Mutations in an antibody Fv modelled against NsrR

The target is the HTH-type transcriptional repressor NsrR of Mycobacteroides franklinii: MQLTRFTDLGLRIVMRLAVEGPNAQLHTGDLAAQLCVSYTHATKVVARLSEIGAIESARGRHGGVCITRDGLDRRVGSLARKLERGDEVIDCDGDPPCPLRQSCRLRDALHSAQEAFFTHLDQWTVAEIARPAMERK

The starting Fv, numbered sequentially along each chain, is: VH: QVQLKESGPGLVAPSQSLSITCTVSGFSLTDFEVHWVRQPPGKGLEWLGVIFRYGTIFYNSALMSRVSISKDNSKSQVFLKMKSLQTDDTAMYYCARLSSSSKNPASKEEYWGQGTSVTVSS VL: QAVVTQESALTTSPGETVTLTCRSSTGAVTTRNYANWVQEKPDHLFTGLIGGTSSRNPGVPARFSGSLIGDKAALTITGAQTEDEAIYFCALSNPTSTVFGGGTKLTVL

Predicted complex (target, then binder):
């Protein structure tokens, strides 16, 4: 299973902000440059992360975005689920329809594997993964 | 009824370790963070650290080499452990649910335990 | 690390309005600092008043309000009562730490 570019970027932005520290503010343009993505992609991901509550805008003199307490304590799998939009690994309702639509065993197995991926990531919070880099500061 | 109640040893010899248990009721430790705070005699409040809903922990940087926080969600208990005690660690020790998020109205509420007295003396 | 500063003492009279302030050494206090206000009465009785800058705890009288005034968090008591004589602490947080002020002793004469 492979994460979308959107989810990968979202996780990297949250980790980058966590490592910078609780008072750090990074502009979306700087994040885009550091992560080698377009400003437009970074802006969309930042908006989604803010909607989730993992980051917030630090308006005023300096501007930019920063990590929240919820962002630091967020389980990685939970964050990844909210950034991903698909519910199933295989599209049984696609065109043409999956010929095994009547077989619940394959669909259930693939769904369980997808959930196991996110559940495995839920054993860590953002802060726990970022902590070695946070402590070097 | 949101309640927090501390239970500790009362008297501890210098250089020994302290263990205090905070038992909570009226809320789940998976929904709210819990803070540890102490008040030395005749002094103000000193924050010791916090354990978040999903187990993230942060400590007062001045004390972090000596302080350990953990919890057991199923028993509704939060634990404070502190090593290498000295007489200036004598204080009232509190667990508290402090406000930490503006999104959830209940997370803006603040509740304190009654405190437990710890005296470090030979 | 941040130092949180409060007035050491204030005196007011019943029926008067008094404002306690809470300042951070690191800059202006904003809603990101999650200002908490707690009342201490004898013997070590702590009652939470205001959380998240302005949110009054259930059961706390309406005369207590929290706000941001300029660069500070503020606790305002509109129409102070004699039972409001206490020590008031504020706490300011960032995502990884919390710092208490030294406390304000409020006397109501």

All structures and binding outcomes here are computed predictions, with no affinity measurements behind them.

The first mutant carries light-chain T98R in CDR-L3, where the threonine grazes the target's Arg69. The calculation strongly disfavors it, and the starting design remains the reference for comparison. No reliable bound arrangement emerges, perhaps because a long cation beside Arg69 brings crowding and repulsion.

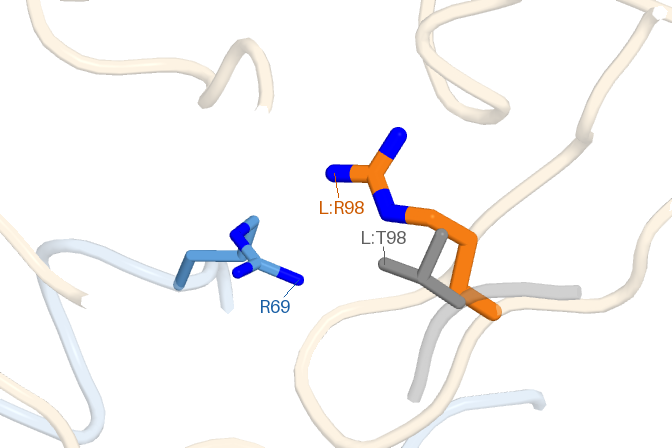
Light-chain T98R is shown near target Arg69, with the old side chain gray, the new one orange and target residues blue. The close-ups each come from a single predicted structure, whose polar contacts are dashed; the text counts only contacts that most of the models share.

The next mutant combines heavy-chain F52Y with light-chain R32G and N94Y. Phe52 rests against target Arg69 and Asp73, Arg32 forms a salt bridge with target Glu56, and Asn94 touches target Pro22 while its backbone hydrogen-bonds to Arg69. The combination comes out far behind in the prediction, without a dependable pose. Glycine cannot keep the salt bridge, though either tyrosine could also contribute.

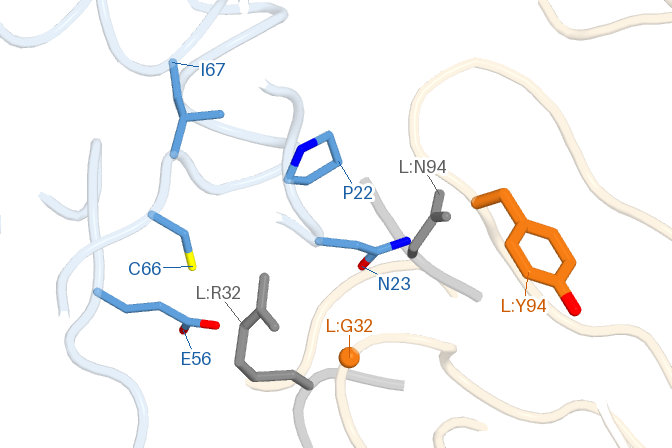
Light-chain R32G and N94Y are shown with target Pro22, Asn23, Glu56, Cys66 and Ile67.

Heavy-chain K103T is then joined with light-chain N94S and S97T. Besides the contacts of Asn94, Lys103 brushes target Ser50 and Glu51, and Ser97 brushes target Arg69. A large loss is predicted, and the binding geometry is uncertain. Light-chain Asn94 has now changed in two such mutants, but never alone.

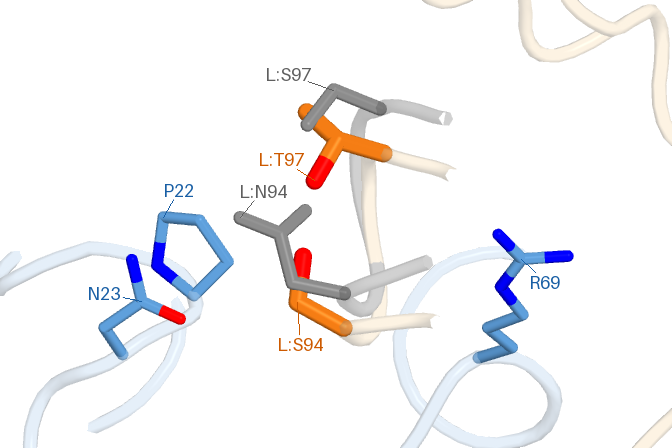
Light-chain N94S and S97T appear beside target Pro22, Asn23 and Arg69.

Heavy-chain S101D and light-chain S93D replace a CDR-H3 serine with no persistent contact and a CDR-L3 serine at the fringe of target Arg69. The pair is predicted to strengthen binding and becomes the reference. Asp93 forms a salt bridge with Arg69, which already pairs with heavy-chain Glu33, while Asp101 finds no steady partner in this model. Light-chain Asn94 loses its bond to Arg69, and Pro95 its contact with target Thr68. The added charge pairing plausibly outweighs these losses, although neither aspartate is tested separately.

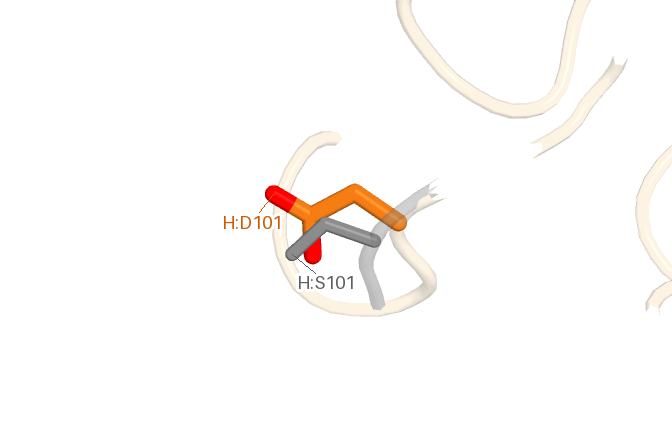
Heavy-chain S101D is shown with no target residue close enough to draw.

Heavy-chain R53L and light-chain R32K alter two arginines. Arg53, in CDR-H2, pairs with target Asp70 and bonds through its backbone to Asp73. Arg32, in CDR-L1, pairs with target Glu56 and here also bonds to the target backbone at Pro22 and Ile67. This mutant falls far behind in the prediction and has no trustworthy pose. Leucine removes a charge, while lysine keeps one but offers fewer hydrogen-bond donors than arginine; either could matter.

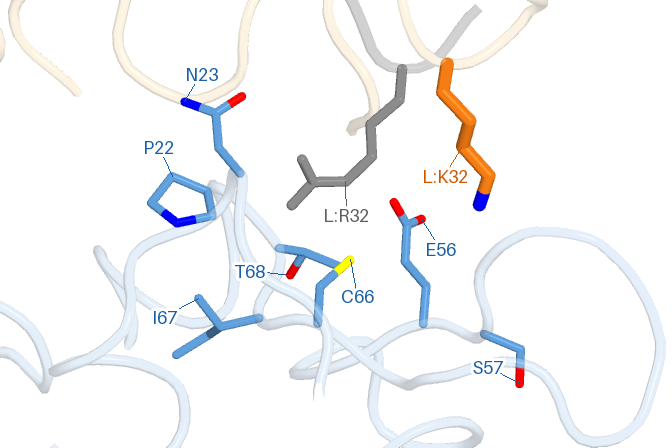
Light-chain R32K is shown among target residues including Pro22, Glu56, Cys66 and Ile67.

Light-chain N57T changes a CDR-L2 residue with no lasting target contact. Predicted binding is essentially unchanged, and the reference stays. Threonine is equally detached, and although heavy-chain Asp101 now lies near the like-charged target Asp70, no net cost is apparent.

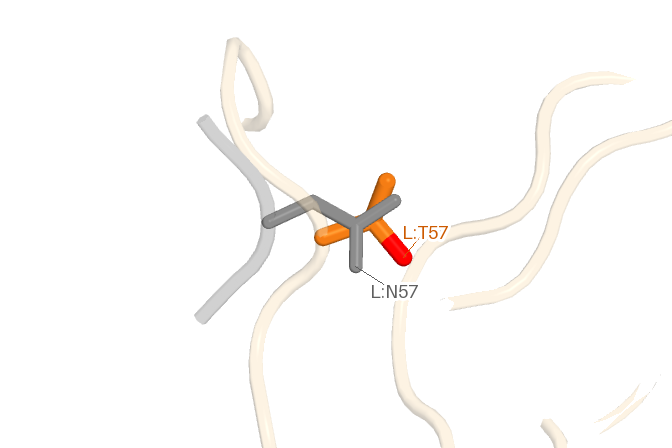
Light-chain N57T is shown without target residues, none being close enough.

Heavy-chain R53Y and I57K act on the arginine paired with target Asp70 and on an isoleucine whose backbone bonds to target Arg131. They are heavily disfavored by the calculation, which cannot place the antibody with confidence. Tyrosine gives up the salt bridge and lysine may put positive charge near Arg131, but the two effects cannot be separated here.

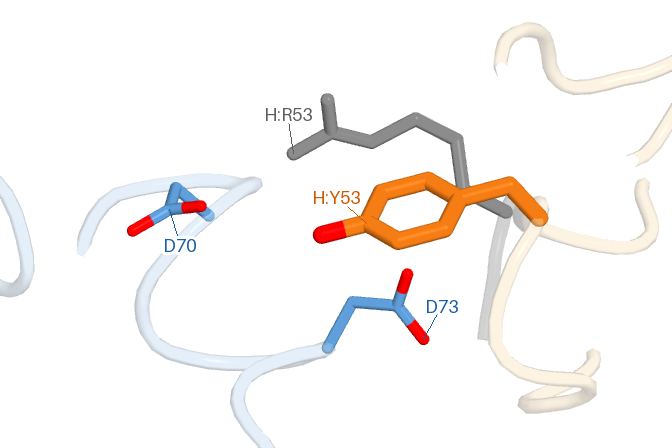
Heavy-chain R53Y is laid onto the earlier design's pose beside target Asp70 and Asp73.

Heavy-chain I57P alone changes that same isoleucine, with its backbone bond to target Arg131. The result is a large predicted loss, with no settled pose. Proline restricts the backbone and lacks an amide hydrogen, so it may distort the neighboring stretch of CDR-H2 that holds target Asp73.

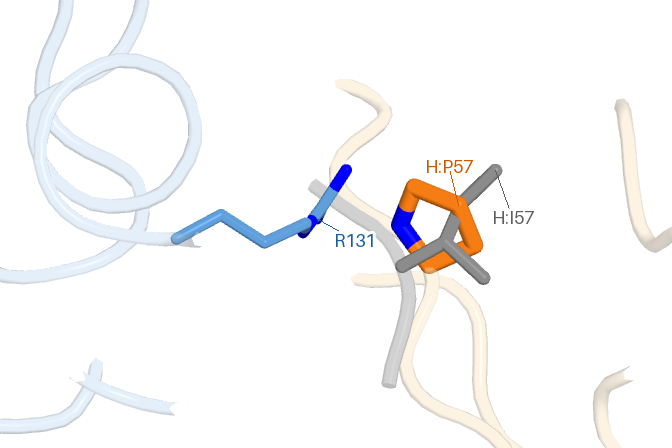
Heavy-chain I57P is shown next to target Arg131.

Another mutant combines heavy-chain F52G and K103L with light-chain S55T. Phe52 lies against target Arg69 and Asp73, whereas Lys103 and Ser55 have no steady contacts in the reference. It comes out ahead in the prediction, and all three mutations are carried forward. Leu103 now rests on target Ile52 and Gly53, Gly52 only skims Asp73, and Thr55 stays clear of the target. Heavy-chain Tyr54 gains contact with target Arg74 and a backbone bond to Arg75, although Arg53 nears the like-charged Arg74 and light-chain Arg32 loses its bonds to the target backbone. New nonpolar contact and a resettled CDR-H2 are both plausible sources of the gain.

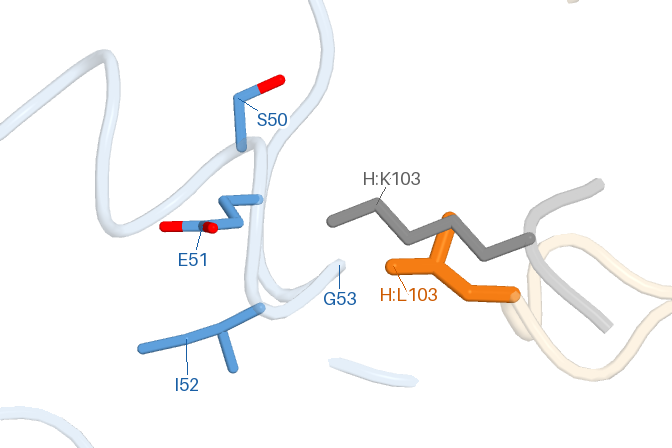
Heavy-chain K103L is shown with target Ser50, Glu51, Ile52 and Gly53, the old binder laid onto the new pose.

Heavy-chain E110G removes a CDR-H3 side chain that does not engage the target. The calculation rates it about level with the reference, which is retained. Glycine makes no contact either, consistent with a position outside the interface.

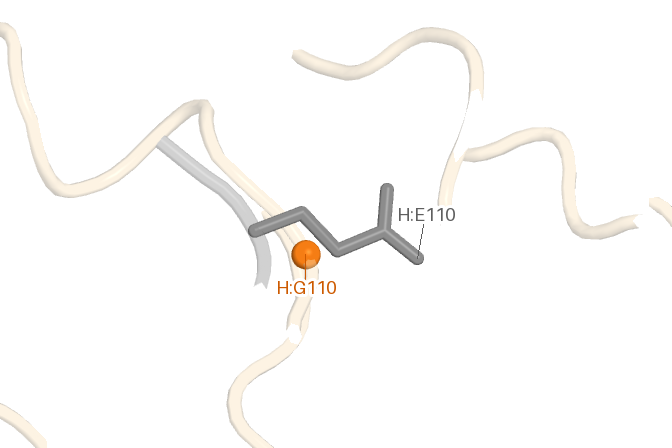
Heavy-chain E110G is shown with no target residue within drawing range.

Heavy-chain Y54L and D101G are next combined with light-chain P95S. Tyr54 lies along target Asp73, Arg74 and Arg75. Asp101, in the present reference, touches target Thr68 and Arg69 and bonds to the backbone of Arg69 and Asp70. Pro95 sits against target Pro22, Thr68 and Arg69. The mutant is predicted to weaken binding and is set aside. Leu54 retains only Asp73, Gly101 loses its contacts, and Ser95 trades packing for hydrogen bonds to target Ile67 and Arg69. Heavy-chain Thr56 also loses its bond to target Thr125. New contacts, including light-chain Thr31 with target Arg59, apparently fail to compensate.

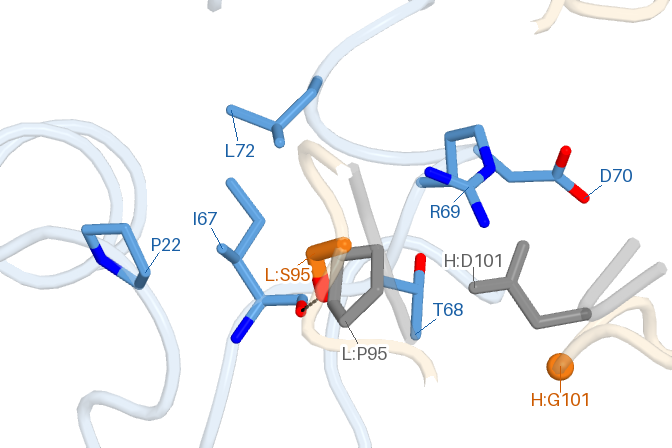
Light-chain P95S and heavy-chain D101G are shown with target Pro22, Ile67, Thr68, Arg69, Asp70 and Leu72.

Heavy-chain G52R, G55S and S100L replace three small residues. Gly52 skims target Asp73, Gly55 bonds to it through the backbone, and Ser100 lightly touches target Arg69. The prediction puts this mutant far behind and yields no convincing complex. Added bulk, another cation near Arg69, or the loss of glycine's backbone freedom could each be responsible.

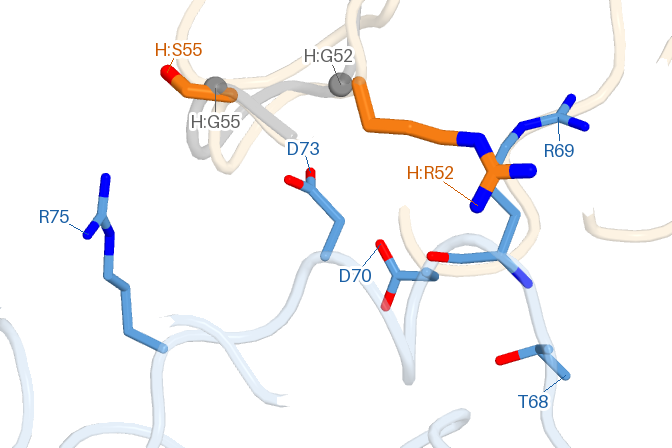
Heavy-chain G52R and G55S are laid onto the earlier design's pose near target Thr68, Arg69, Asp70, Asp73 and Arg75.

Heavy-chain R53Y now appears alone, replacing the arginine that pairs with target Asp70, bonds to Asp73 and lies near Arg74. It is predicted to weaken binding sharply, and no reliable pose remains. This isolates the position: the salt bridge with Asp70 probably matters more than any repulsion from Arg74, which also fits the earlier leucine and tyrosine combinations.

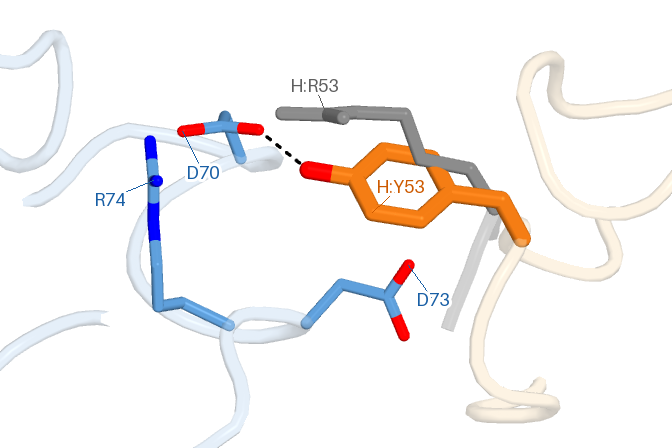
Heavy-chain R53Y is shown with target Asp70, Asp73 and Arg74.

Heavy-chain Y54S removes the aromatic ring lying along target Asp73, Arg74 and Arg75. It gives a predicted gain and becomes the reference. Serine keeps the backbone bonds to Asp73 and Arg75, still touches both, and adds a hydrogen bond to the backbone of Asp73. A short hydroxyl side chain seems to suit this polar site better than a ring, and leucine, tried earlier in combination, cannot offer that extra bond.

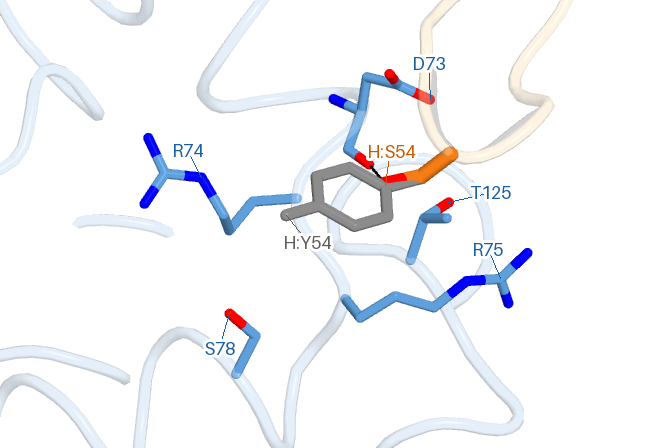
Heavy-chain Y54S is shown with target Asp73, Arg74, Arg75, Ser78 and Thr125.

Heavy-chain S54R replaces this serine, which is hydrogen-bonded to target Asp73 and Arg75. The calculation disfavors it by a wide margin. The pose shifts, and Arg54 forms a salt bridge with target Asp70 but approaches the positive Arg74 and lacks serine's extra bond. The new ion pair probably cannot repay the repulsion and displacement.

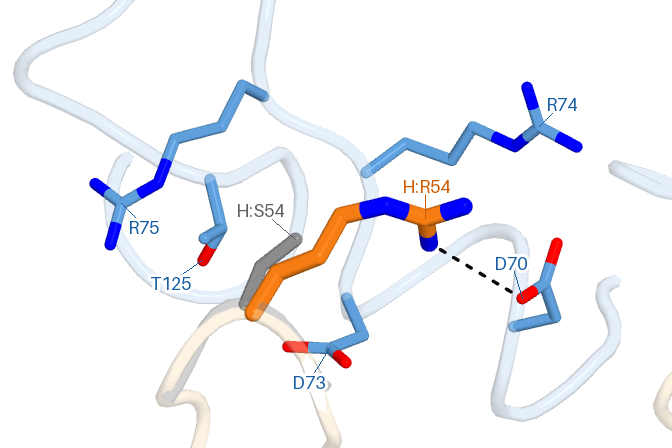
Heavy-chain S54R is shown with target Asp70, Asp73, Arg74, Arg75 and Thr125.

Heavy-chain R53Y and S54D are combined with light-chain R32H. The original residues engage target Asp70, Asp73 with Arg75, and Glu56 with Cys66, respectively. A steep predicted loss follows, with the binding mode unresolved. Since R53Y did as much alone, the result says little about the aspartate or histidine.

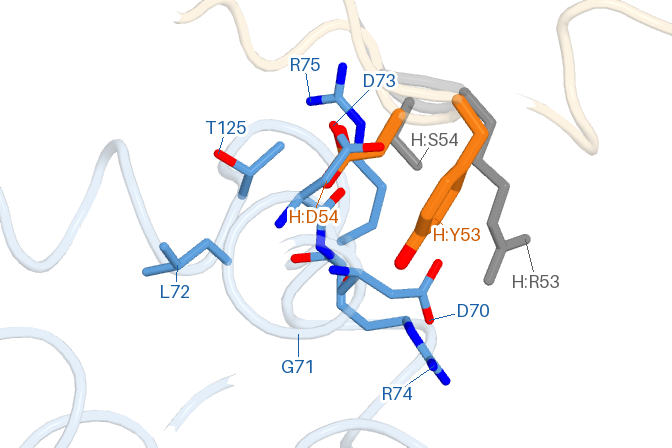
Heavy-chain R53Y and S54D are laid onto the earlier design's pose beside target residues including Asp70, Asp73, Arg74 and Arg75.

Light-chain R32V and S97W replace the arginine that touches target Cys66 and pairs with Glu56, and a serine grazing target Arg69. This mutant comes out well behind in the prediction. Val32 touches target Glu56 and Ala58 without a salt bridge, Trp97 only brushes target Asn23 and Arg69, and light-chain Pro95 gains a backbone bond to Arg69. The missing ion pair is a likely cause, though the tryptophan's bulk may contribute.

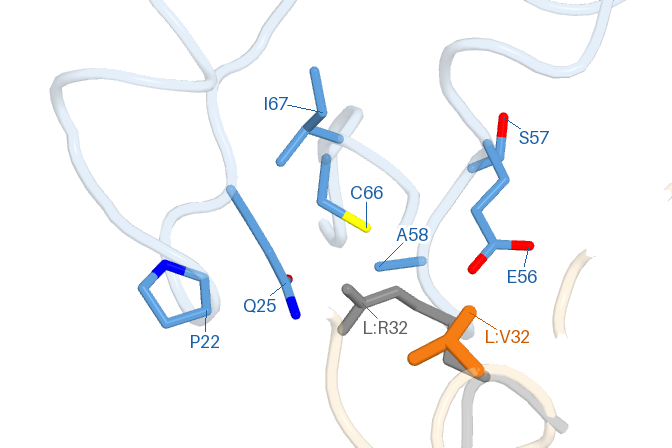
Light-chain R32V is shown among target residues including Glu56, Ala58 and Cys66.

The best design overall is the reference established by Y54S. It carries heavy-chain F52G, Y54S, S101D and K103L with light-chain S55T and S93D, and comes out far ahead of the start in the prediction, with a confidently modelled interface.

Its sequence is: VH: QVQLKESGPGLVAPSQSLSITCTVSGFSLTDFEVHWVRQPPGKGLEWLGVIGRSGTIFYNSALMSRVSISKDNSKSQVFLKMKSLQTDDTAMYYCARLSSDSLNPASKEEYWGQGTSVTVSS VL: QAVVTQESALTTSPGETVTLTCRSSTGAVTTRNYANWVQEKPDHLFTGLIGGTSTRNPGVPARFSGSLIGDKAALTITGAQTEDEAIYFCALDNPTSTVFGGGTKLTVL

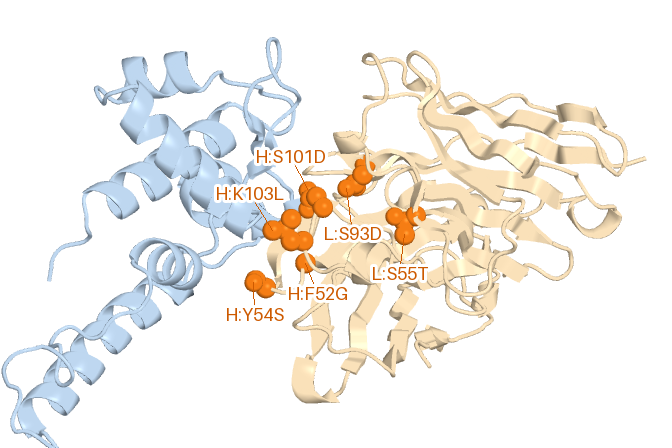
The final complex is shown with the target pale blue, the binder pale orange and side chains that differ from the start as orange spheres.

The predictions favor a binder that matches the charges and backbone groups of the target from Arg69 to Arg75. Target Arg69 takes carboxylates from heavy-chain Glu33 and light-chain Asp93, with heavy-chain Asp101 bonding to the backbone alongside. Target Asp70 calls for arginine at heavy-chain position 53. Target Asp73 is held by hydrogen bonds from heavy-chain residues 53 to 56, with serine the preferred residue tried at 54. Target Glu56 pairs with light-chain Arg32, which appears worth keeping although it was never changed alone. Nonpolar contacts surround this core: light-chain Pro95 on target Pro22, heavy-chain Phe58 on target Leu72, and heavy-chain Leu103 on target Gly53.

The calculations argue against giving up either arginine's salt bridge, adding positive charge near target Arg69 or Arg74, and placing proline at heavy-chain position 57. Less certainly, they disfavor added bulk at heavy-chain positions 52 and 55 and replacement of light-chain Asn94.